# Designing a minibinder for the UPF0102 protein H0V00_01605

The binder covers a strand near the target's C-terminus, the loop that follows it, and the end of a nearby helix. The target is the UPF0102 protein H0V00_01605, from the Terrabacteria group, and the binder has 74 residues. All structures here are models, and every effect on binding is computed from them rather than measured.

Target sequence: MTRTARQGLGAAGERLARRHLEEQGFTFLAANWRYAGGELDLVMRDGDVLIFVEVKTRRGERLGAAEESLTPVQAGRLLRAAQLFLAARPEFADTFWRIDLMAITLGPSGAVSRLTHIPNAVQSP

Starting binder: MARRNRQLMAFPRIIVTPDAQGNVEVEFRLPPNTLPRDRRYFMEFLRGIISSPNRPESYRREARRFLEELEAEE

At the start, binder I14 and V16 pair their backbones with target H117 and L115, while binder F11 lies against target R98, P119 and N120. By the target's helix, binder R55 forms a salt bridge with target D46, and binder Y59 hydrogen-bonds to target H20.

Each candidate is made from the best design so far and compared with it. Replacements always refer to the binder.

## R3→L / P12→N

What happens when R3→L and P12→N alter the binder's N-terminal loop?

The pair is predicted to be strongly deleterious and is dropped. R3 only grazed target W97, and P12 grazed target H117 and P119, but the candidate has no reliable pose. Proline may help shape the approach to the binder's first strand, although neither replacement is tested alone.

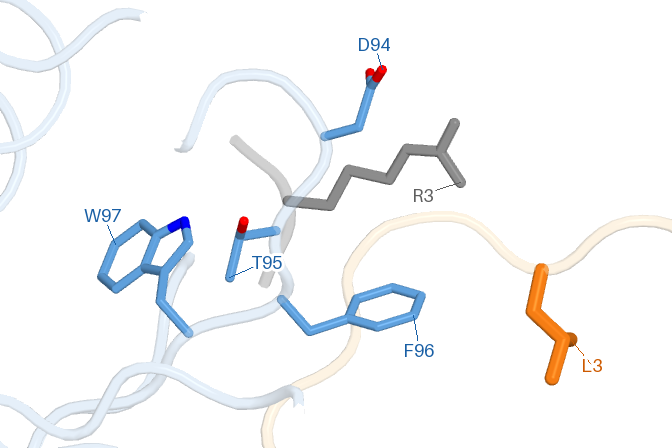
R3→L, overlaid on the earlier pose near target F96 and W97, with the old side chain gray, the new one orange and target residues blue. In every panel, a dashed line is a polar contact in that particular model; the text goes by what most predictions agree on, which may be fewer bonds.

## M9→P / R55→Y

How does the binder fare with the loop replacements M9→P and R55→Y?

They are computed to be highly unfavorable, so the starting design stays. Tyrosine cannot reproduce R55's salt bridge with target D46 and only brushes target Q24. Position 9 loses its faint touch on target N120, and binder I14 stops packing against target H117. The lost charge pair is a plausible cause, though proline also constrains the backbone.

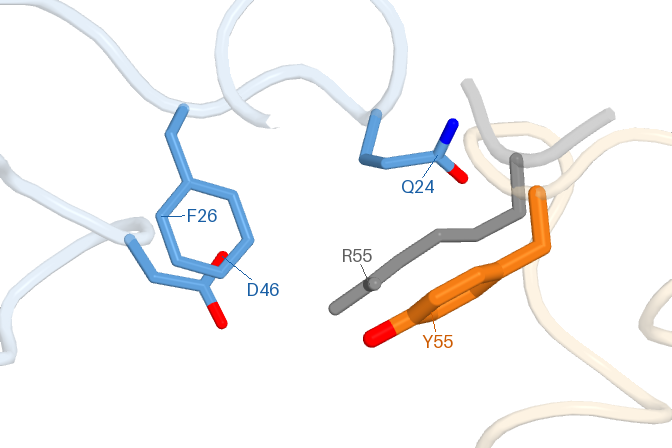
R55→Y beside target Q24, F26 and D46.

## R4→K / I15→E

What follows from R4→K in the N-terminal loop and I15→E in the first strand?

The predicted effect is neutral, and neither is kept. K4 meets target W97 and hydrogen-bonds to target N120 and the V122 backbone. Where I15 rested against target R114, E15 forms a salt bridge, plus a hydrogen bond to target T116. It also approaches target E68, and that repulsion may offset the gains.

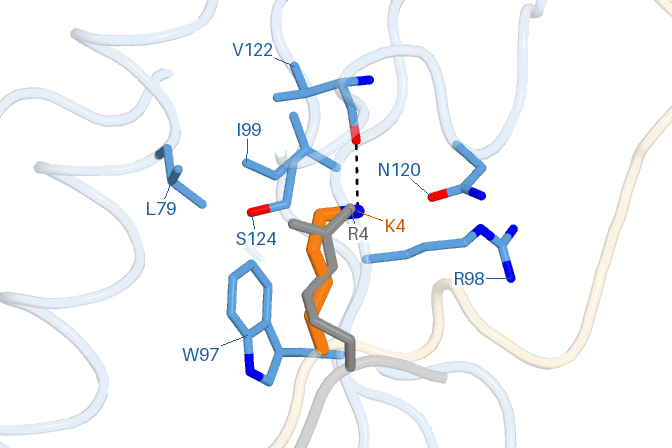
R4→K among target W97, N120 and V122.

## R3→M / P18→I

What is the effect of two hydrophobic replacements, R3→M in the loop and P18→I in the first strand?

This candidate is computed to be unfavorable and is set aside. M3 settles against target L86 and W97, and I18 keeps proline's contact with target V112 while adding a backbone hydrogen bond to target S113. Binder I15 loses target R114, but the mostly added contacts do not readily explain the decline.

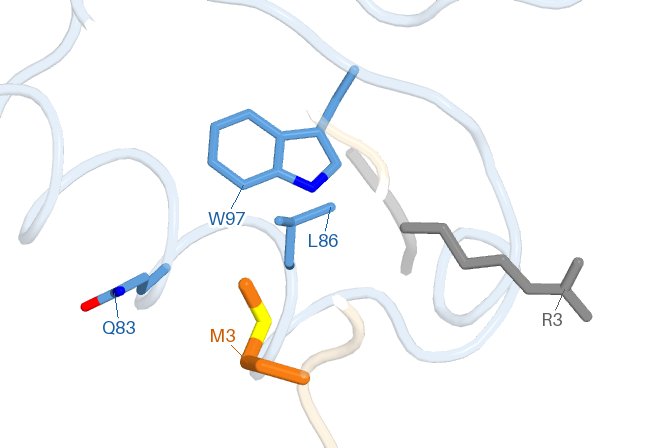
R3→M near target L86 and W97, with the old binder overlaid on the new pose.

## A2→L / N54→A

What do A2→L at the N-terminus and N54→A in a later loop do?

They are predicted to be neutral and are not retained. Position 2 has no lasting target contact with either side chain, and A54 skims target E23, Q24 and G25 just as asparagine did. Neither original side chain appears to contribute much.

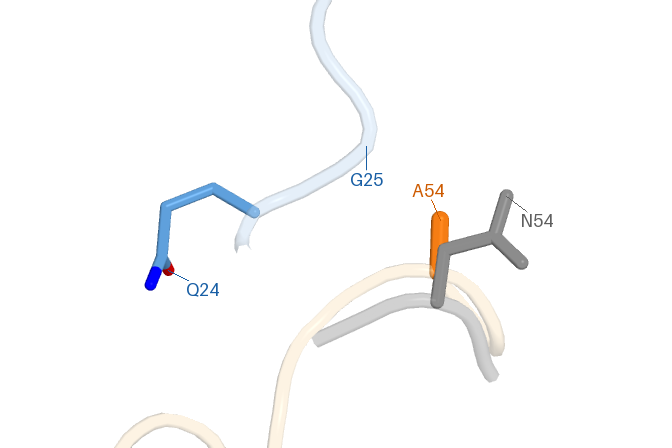
N54→A next to target Q24 and G25.

## Q7→N / N54→R

How does shortening one loop side chain with Q7→N and lengthening another with N54→R turn out?

The combination is predicted to be beneficial and becomes the best design so far. N7 meets target Q123, where glutamine had no stable partner. R54 lies against target G25 and hydrogen-bonds to its backbone. Arginine's long reach and hydrogen-bond donors suit exposed backbone beyond a helix, but either replacement could account for the gain.

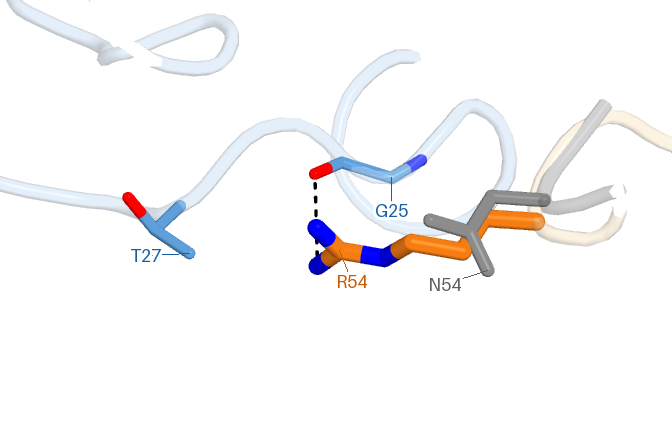
N54→R beside target G25 and T27.

## R3→L / N33→D

What comes of combining the loop replacements R3→L and N33→D?

The computed effect is neutral, so both are left behind. Neither position holds a target contact before or after. Since L3 is tolerated here, P12→N becomes the likelier cause of the first candidate's lost pose, although the backgrounds differ.

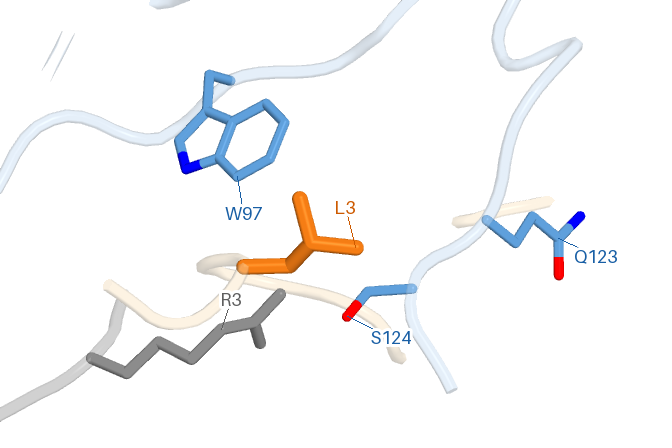
R3→L with target W97, Q123 and S124, the old binder overlaid on the new pose.

## N7→Y / L8→D

How do the neighboring loop replacements N7→Y and L8→D affect the design?

They are predicted to make no real difference and are not adopted. Position 7 trades its contact with target Q123 for a backbone hydrogen bond to target N120, and the previously unengaged position 8 now brushes target Q123 and S124. Binder R3 and F11 gain backbone bonds, while I14 loses packing against target H117. These shifts may roughly cancel.

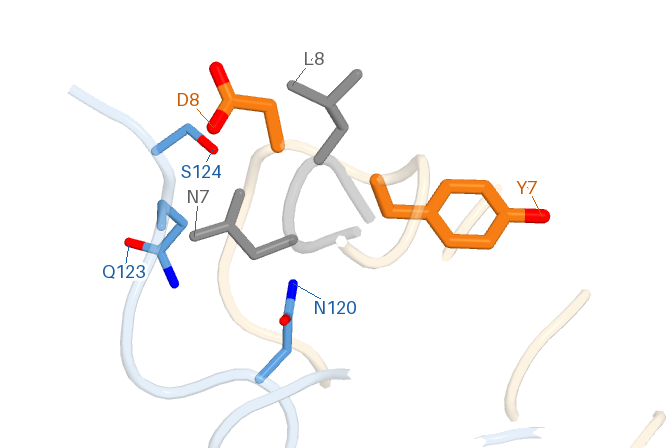
N7→Y / L8→D near target N120, Q123 and S124, with the old binder overlaid on the new pose.

## N7→Q / Y59→L

What if N7→Q restores the original loop residue while Y59→L alters the second helix?

The result is computed to be unfavorable, and the candidate is discarded. Y59 lay against target H20 and Q24 and hydrogen-bonded to H20, whereas leucine scarcely reaches Q24. Position 7 moves from target Q123 to R98, and binder I14 loses packing against target H117. Giving up the broad aromatic ring may matter, but so may undoing N7.

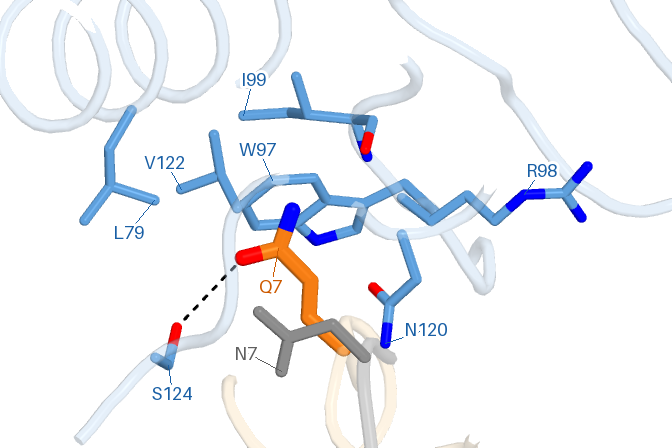
N7→Q among target W97, R98 and N120.

## R4→A / L8→F

How does the N-terminal loop respond to R4→A and L8→F?

A neutral effect is predicted, and the best design so far is unchanged. A4 sits against target W97, which arginine only grazed, while F8, like leucine, finds no regular partner. A larger hydrophobic side chain probably offers little when it does not reach the target.

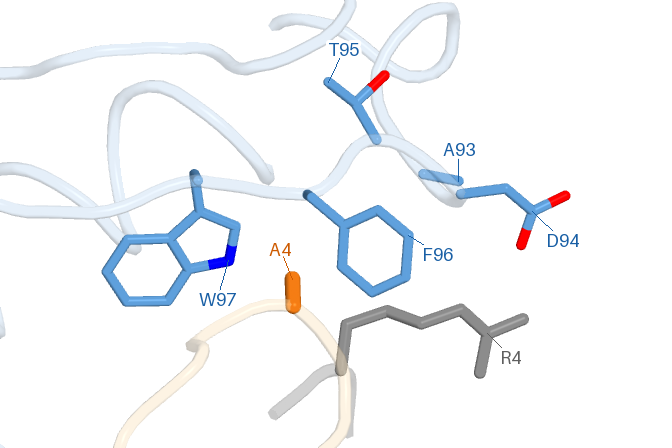
R4→A near target F96 and W97.

## F11→K / R13→Q

What results from F11→K just before the first strand and R13→Q within it?

Together they are predicted to be deleterious and are not kept. K11 retains phenylalanine's contacts with target R98 and P119 but loses N120 and brings a positive charge near R98. Q13 gives up arginine's salt bridge with target E68 and its packing against target I118. Either electrostatic change could be responsible.

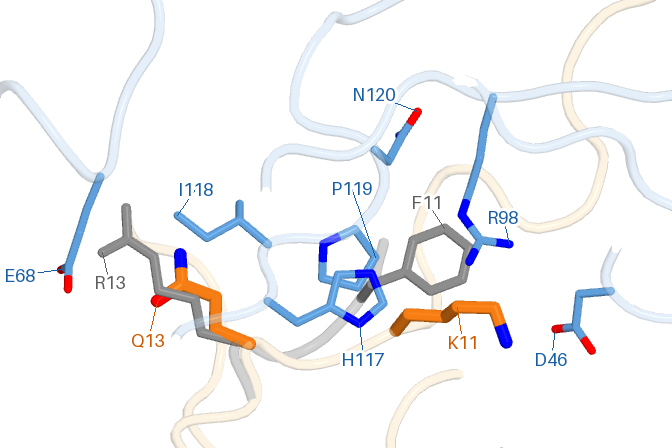
F11→K / R13→Q with target E68, R98, I118 and P119.

## R4→E / F11→K

And what if F11→K is paired with R4→E, a charge reversal in the same loop?

This pairing is computed to be favorable and becomes the best design so far. The pose shifts, and K11 leaves phenylalanine's site by target R98 to lie along target I118 and hydrogen-bond to the N120 backbone. Binder L8 now nestles against target S69, L70 and A121, although binder Y59 loses target H20. E4 has no stable contact, where arginine grazed target W97. Lysine's value seems to depend on its setting, here with R13 intact, and its share of the gain cannot be separated from E4's.

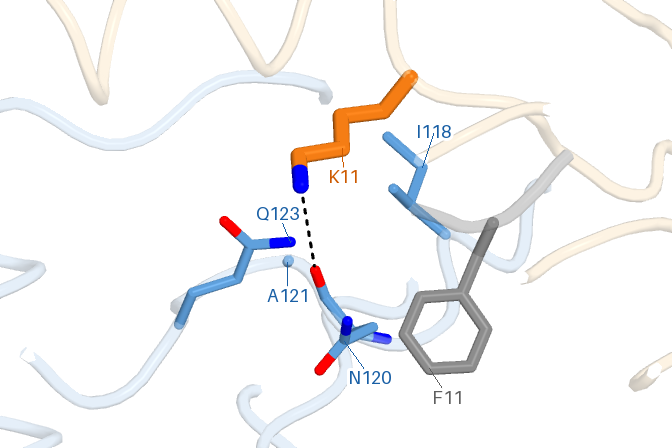
F11→K near target I118, N120 and A121, with the old binder overlaid on the new pose.

## R13→Y / D38→R

What happens with R13→Y in the first strand and D38→R in the first helix?

The prediction is a deleterious effect, so both are dropped. Y13 preserves packing against target T116 and I118 but cannot form the salt bridge with target E68, and binder L8 loses its new contacts. Position 38 hydrogen-bonds to target Q123 either way, which suggests that the charge at 13 matters more.

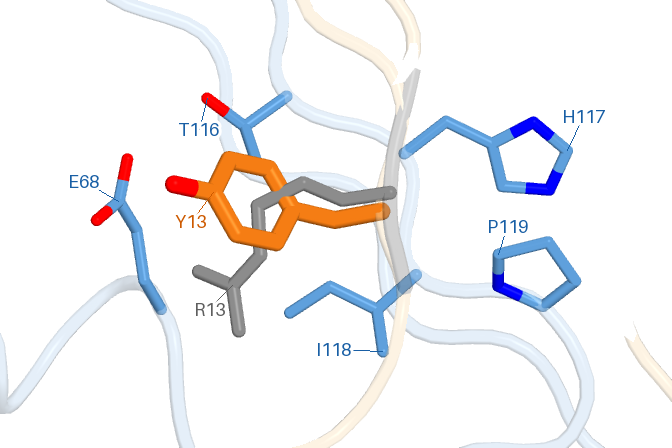
R13→Y beside target E68, T116 and I118.

## Y41→K / R55→Y

How do Y41→K in the first helix and the loop replacement R55→Y play out?

They are computed to be unfavorable and go no further. Lysine only brushes target N120, against which Y41 rested. Y55 still touches target Q24 but loses arginine's hydrogen bond to that backbone and its salt bridge with target D46. Both candidates carrying Y55 lose this bridge, consistent with a preference for arginine.

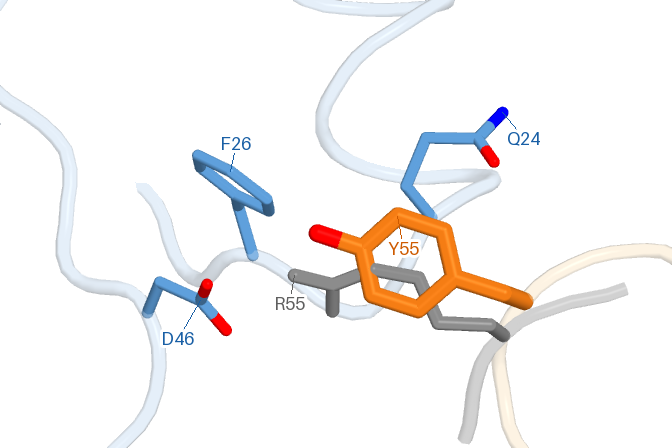
R55→Y with target Q24, F26 and D46.

## R13→E / R54→N

What is the effect of removing two arginines, with R13→E in the strand and R54→N in the loop?

A strongly deleterious effect is predicted, and the candidate is rejected. E13 still touches target I118, but an acid cannot pair with target E68. The pose shifts and binder L8 loses its site. N54 makes no lasting contact, though R54 was only skimming the area around target G25. The charge reversal is therefore the likelier cause.

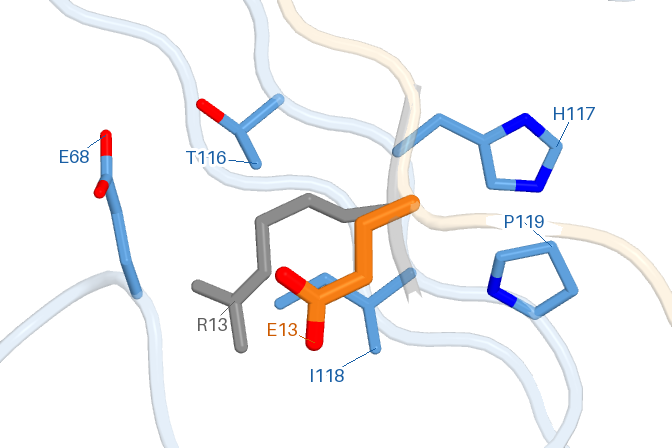
R13→E near target E68, T116 and I118.

## K11→F / P56→R

What follows when K11→F restores phenylalanine and P56→R changes the loop before the second helix?

The pair is computed to be unfavorable and is not carried forward. R56 keeps proline's contact with target Q24 and adds a salt bridge to target E23, and binder Y59 regains its bond to target H20. However, the pose shifts, F11 lies against target P119 and N120 instead of I118, and binder L8 loses its site. That rearrangement may outweigh the new bonds, or losing proline's rigidity may carry its own cost.

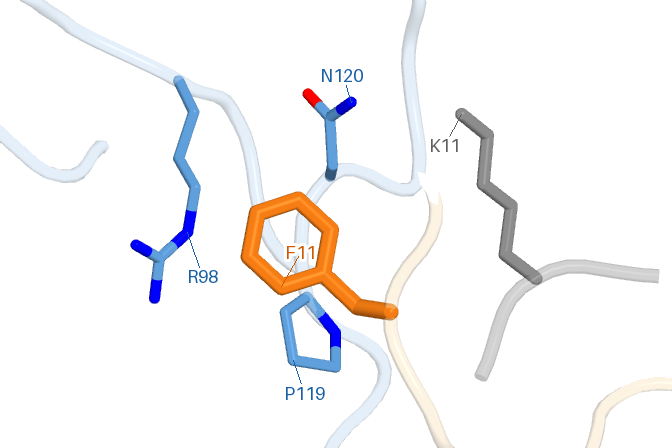
K11→F near target R98, P119 and N120, with the old binder overlaid on the new pose.

## R55→L / Y59→V

How do the aliphatic replacements R55→L and Y59→V fare opposite the target's helix?

They are predicted to be severely deleterious, leaving the best design so far in place. L55 touches target Q24 but makes neither the backbone hydrogen bond nor the salt bridge to target D46. The short V59 loses tyrosine's contact with target Q24, as does the unchanged binder P56. Much of this patch comes apart, which probably explains the large decline.

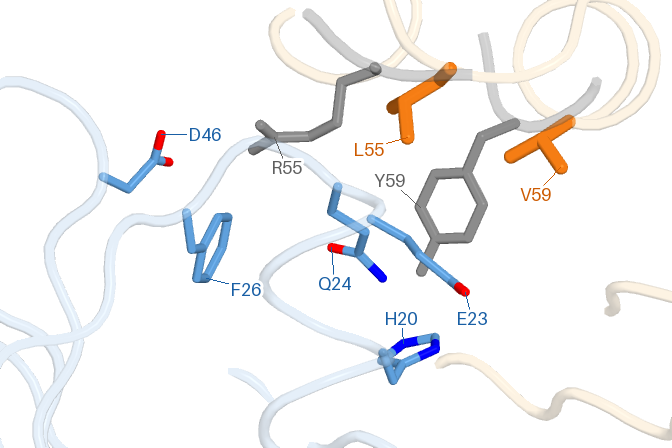
R55→L / Y59→V facing target H20, Q24 and D46.

## Y41→F / F45→Y

What if Y41→F and F45→Y move a hydroxyl group one turn along the first helix?

The swap is predicted to be beneficial and is kept. Y41 met target N120, whereas F41 also covers target R98 and P119. Y45 adds target R98 to phenylalanine's contact with P119. Aromatic faces suit proline rings and arginine's flat guanidinium group, so broader packing is a reasonable explanation for the joint gain.

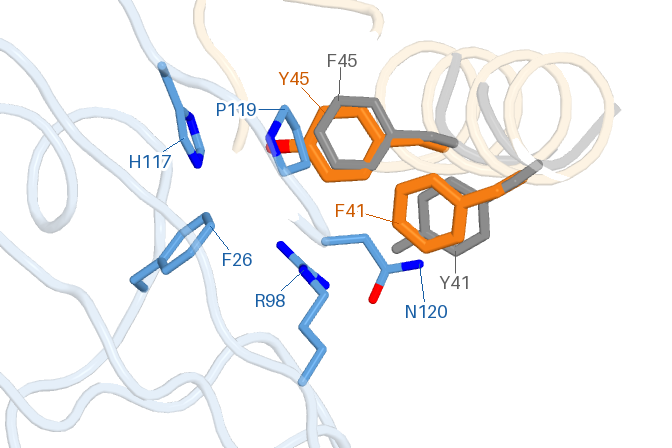
Y41→F / F45→Y around target R98, P119 and N120.

## I14→E / Y45→A

What comes of I14→E in the first strand together with Y45→A in the first helix?

This candidate is computed to be highly unfavorable and is discarded. E14 keeps the backbone bond to target H117 but loses isoleucine's packing against H117 and P119, and A45 no longer reaches target R98 or P119. The pose shifts, breaking binder R13's salt bridge with target E68. Strand pairing alone appears insufficient without nonpolar cover around P119.

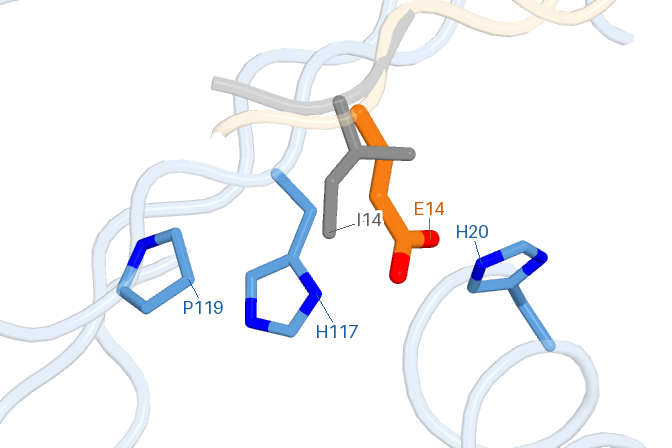
I14→E beside target H20, H117 and P119.

## The best design overall

The best design is the candidate made with Y41→F / F45→Y, which also carries Q7→N / N54→R and R4→E / F11→K. It is predicted to be far more favorable than the start, and its interface is modelled with confidence.

Final binder: MARENRNLMAKPRIIVTPDAQGNVEVEFRLPPNTLPRDRRFFMEYLRGIISSPRRPESYRREARRFLEELEAEE

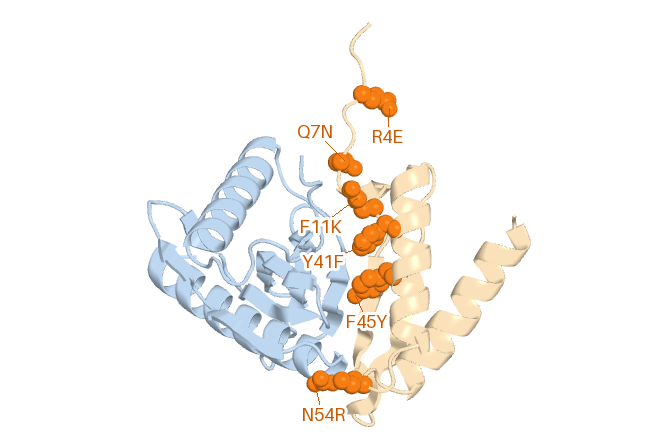
The final complex, with the target pale blue, the binder pale orange and side chains that differ from the start as orange spheres.

## What this target wants from a binder

The predictions favor a strand that pairs with target L115 and H117 through binder V16 and I14, backed by nonpolar packing. Target P119 is best covered by hydrophobic I14 and the aromatic F41, F42 and Y45, with F41 and Y45 also reaching target R98.

They also favor arginine at binder 13, opposite target E68, and at 55, opposite target D46. Binder P56 and the broad ring of Y59 lie against target Q24, with R54 beside target G25. In the preferred pose, binder K11 runs along target I118 and the nonpolar L8 sits against target S69, L70 and A121.

Because replacements came in pairs, individual preferences remain inferences. The models argue against removing the charge at 13 or 55, putting an acid at 14, shrinking the rings at 41, 45 or 59, and probably replacing P12. Extra contacts from the binder's first few residues bring no predicted gain in the candidates that make them.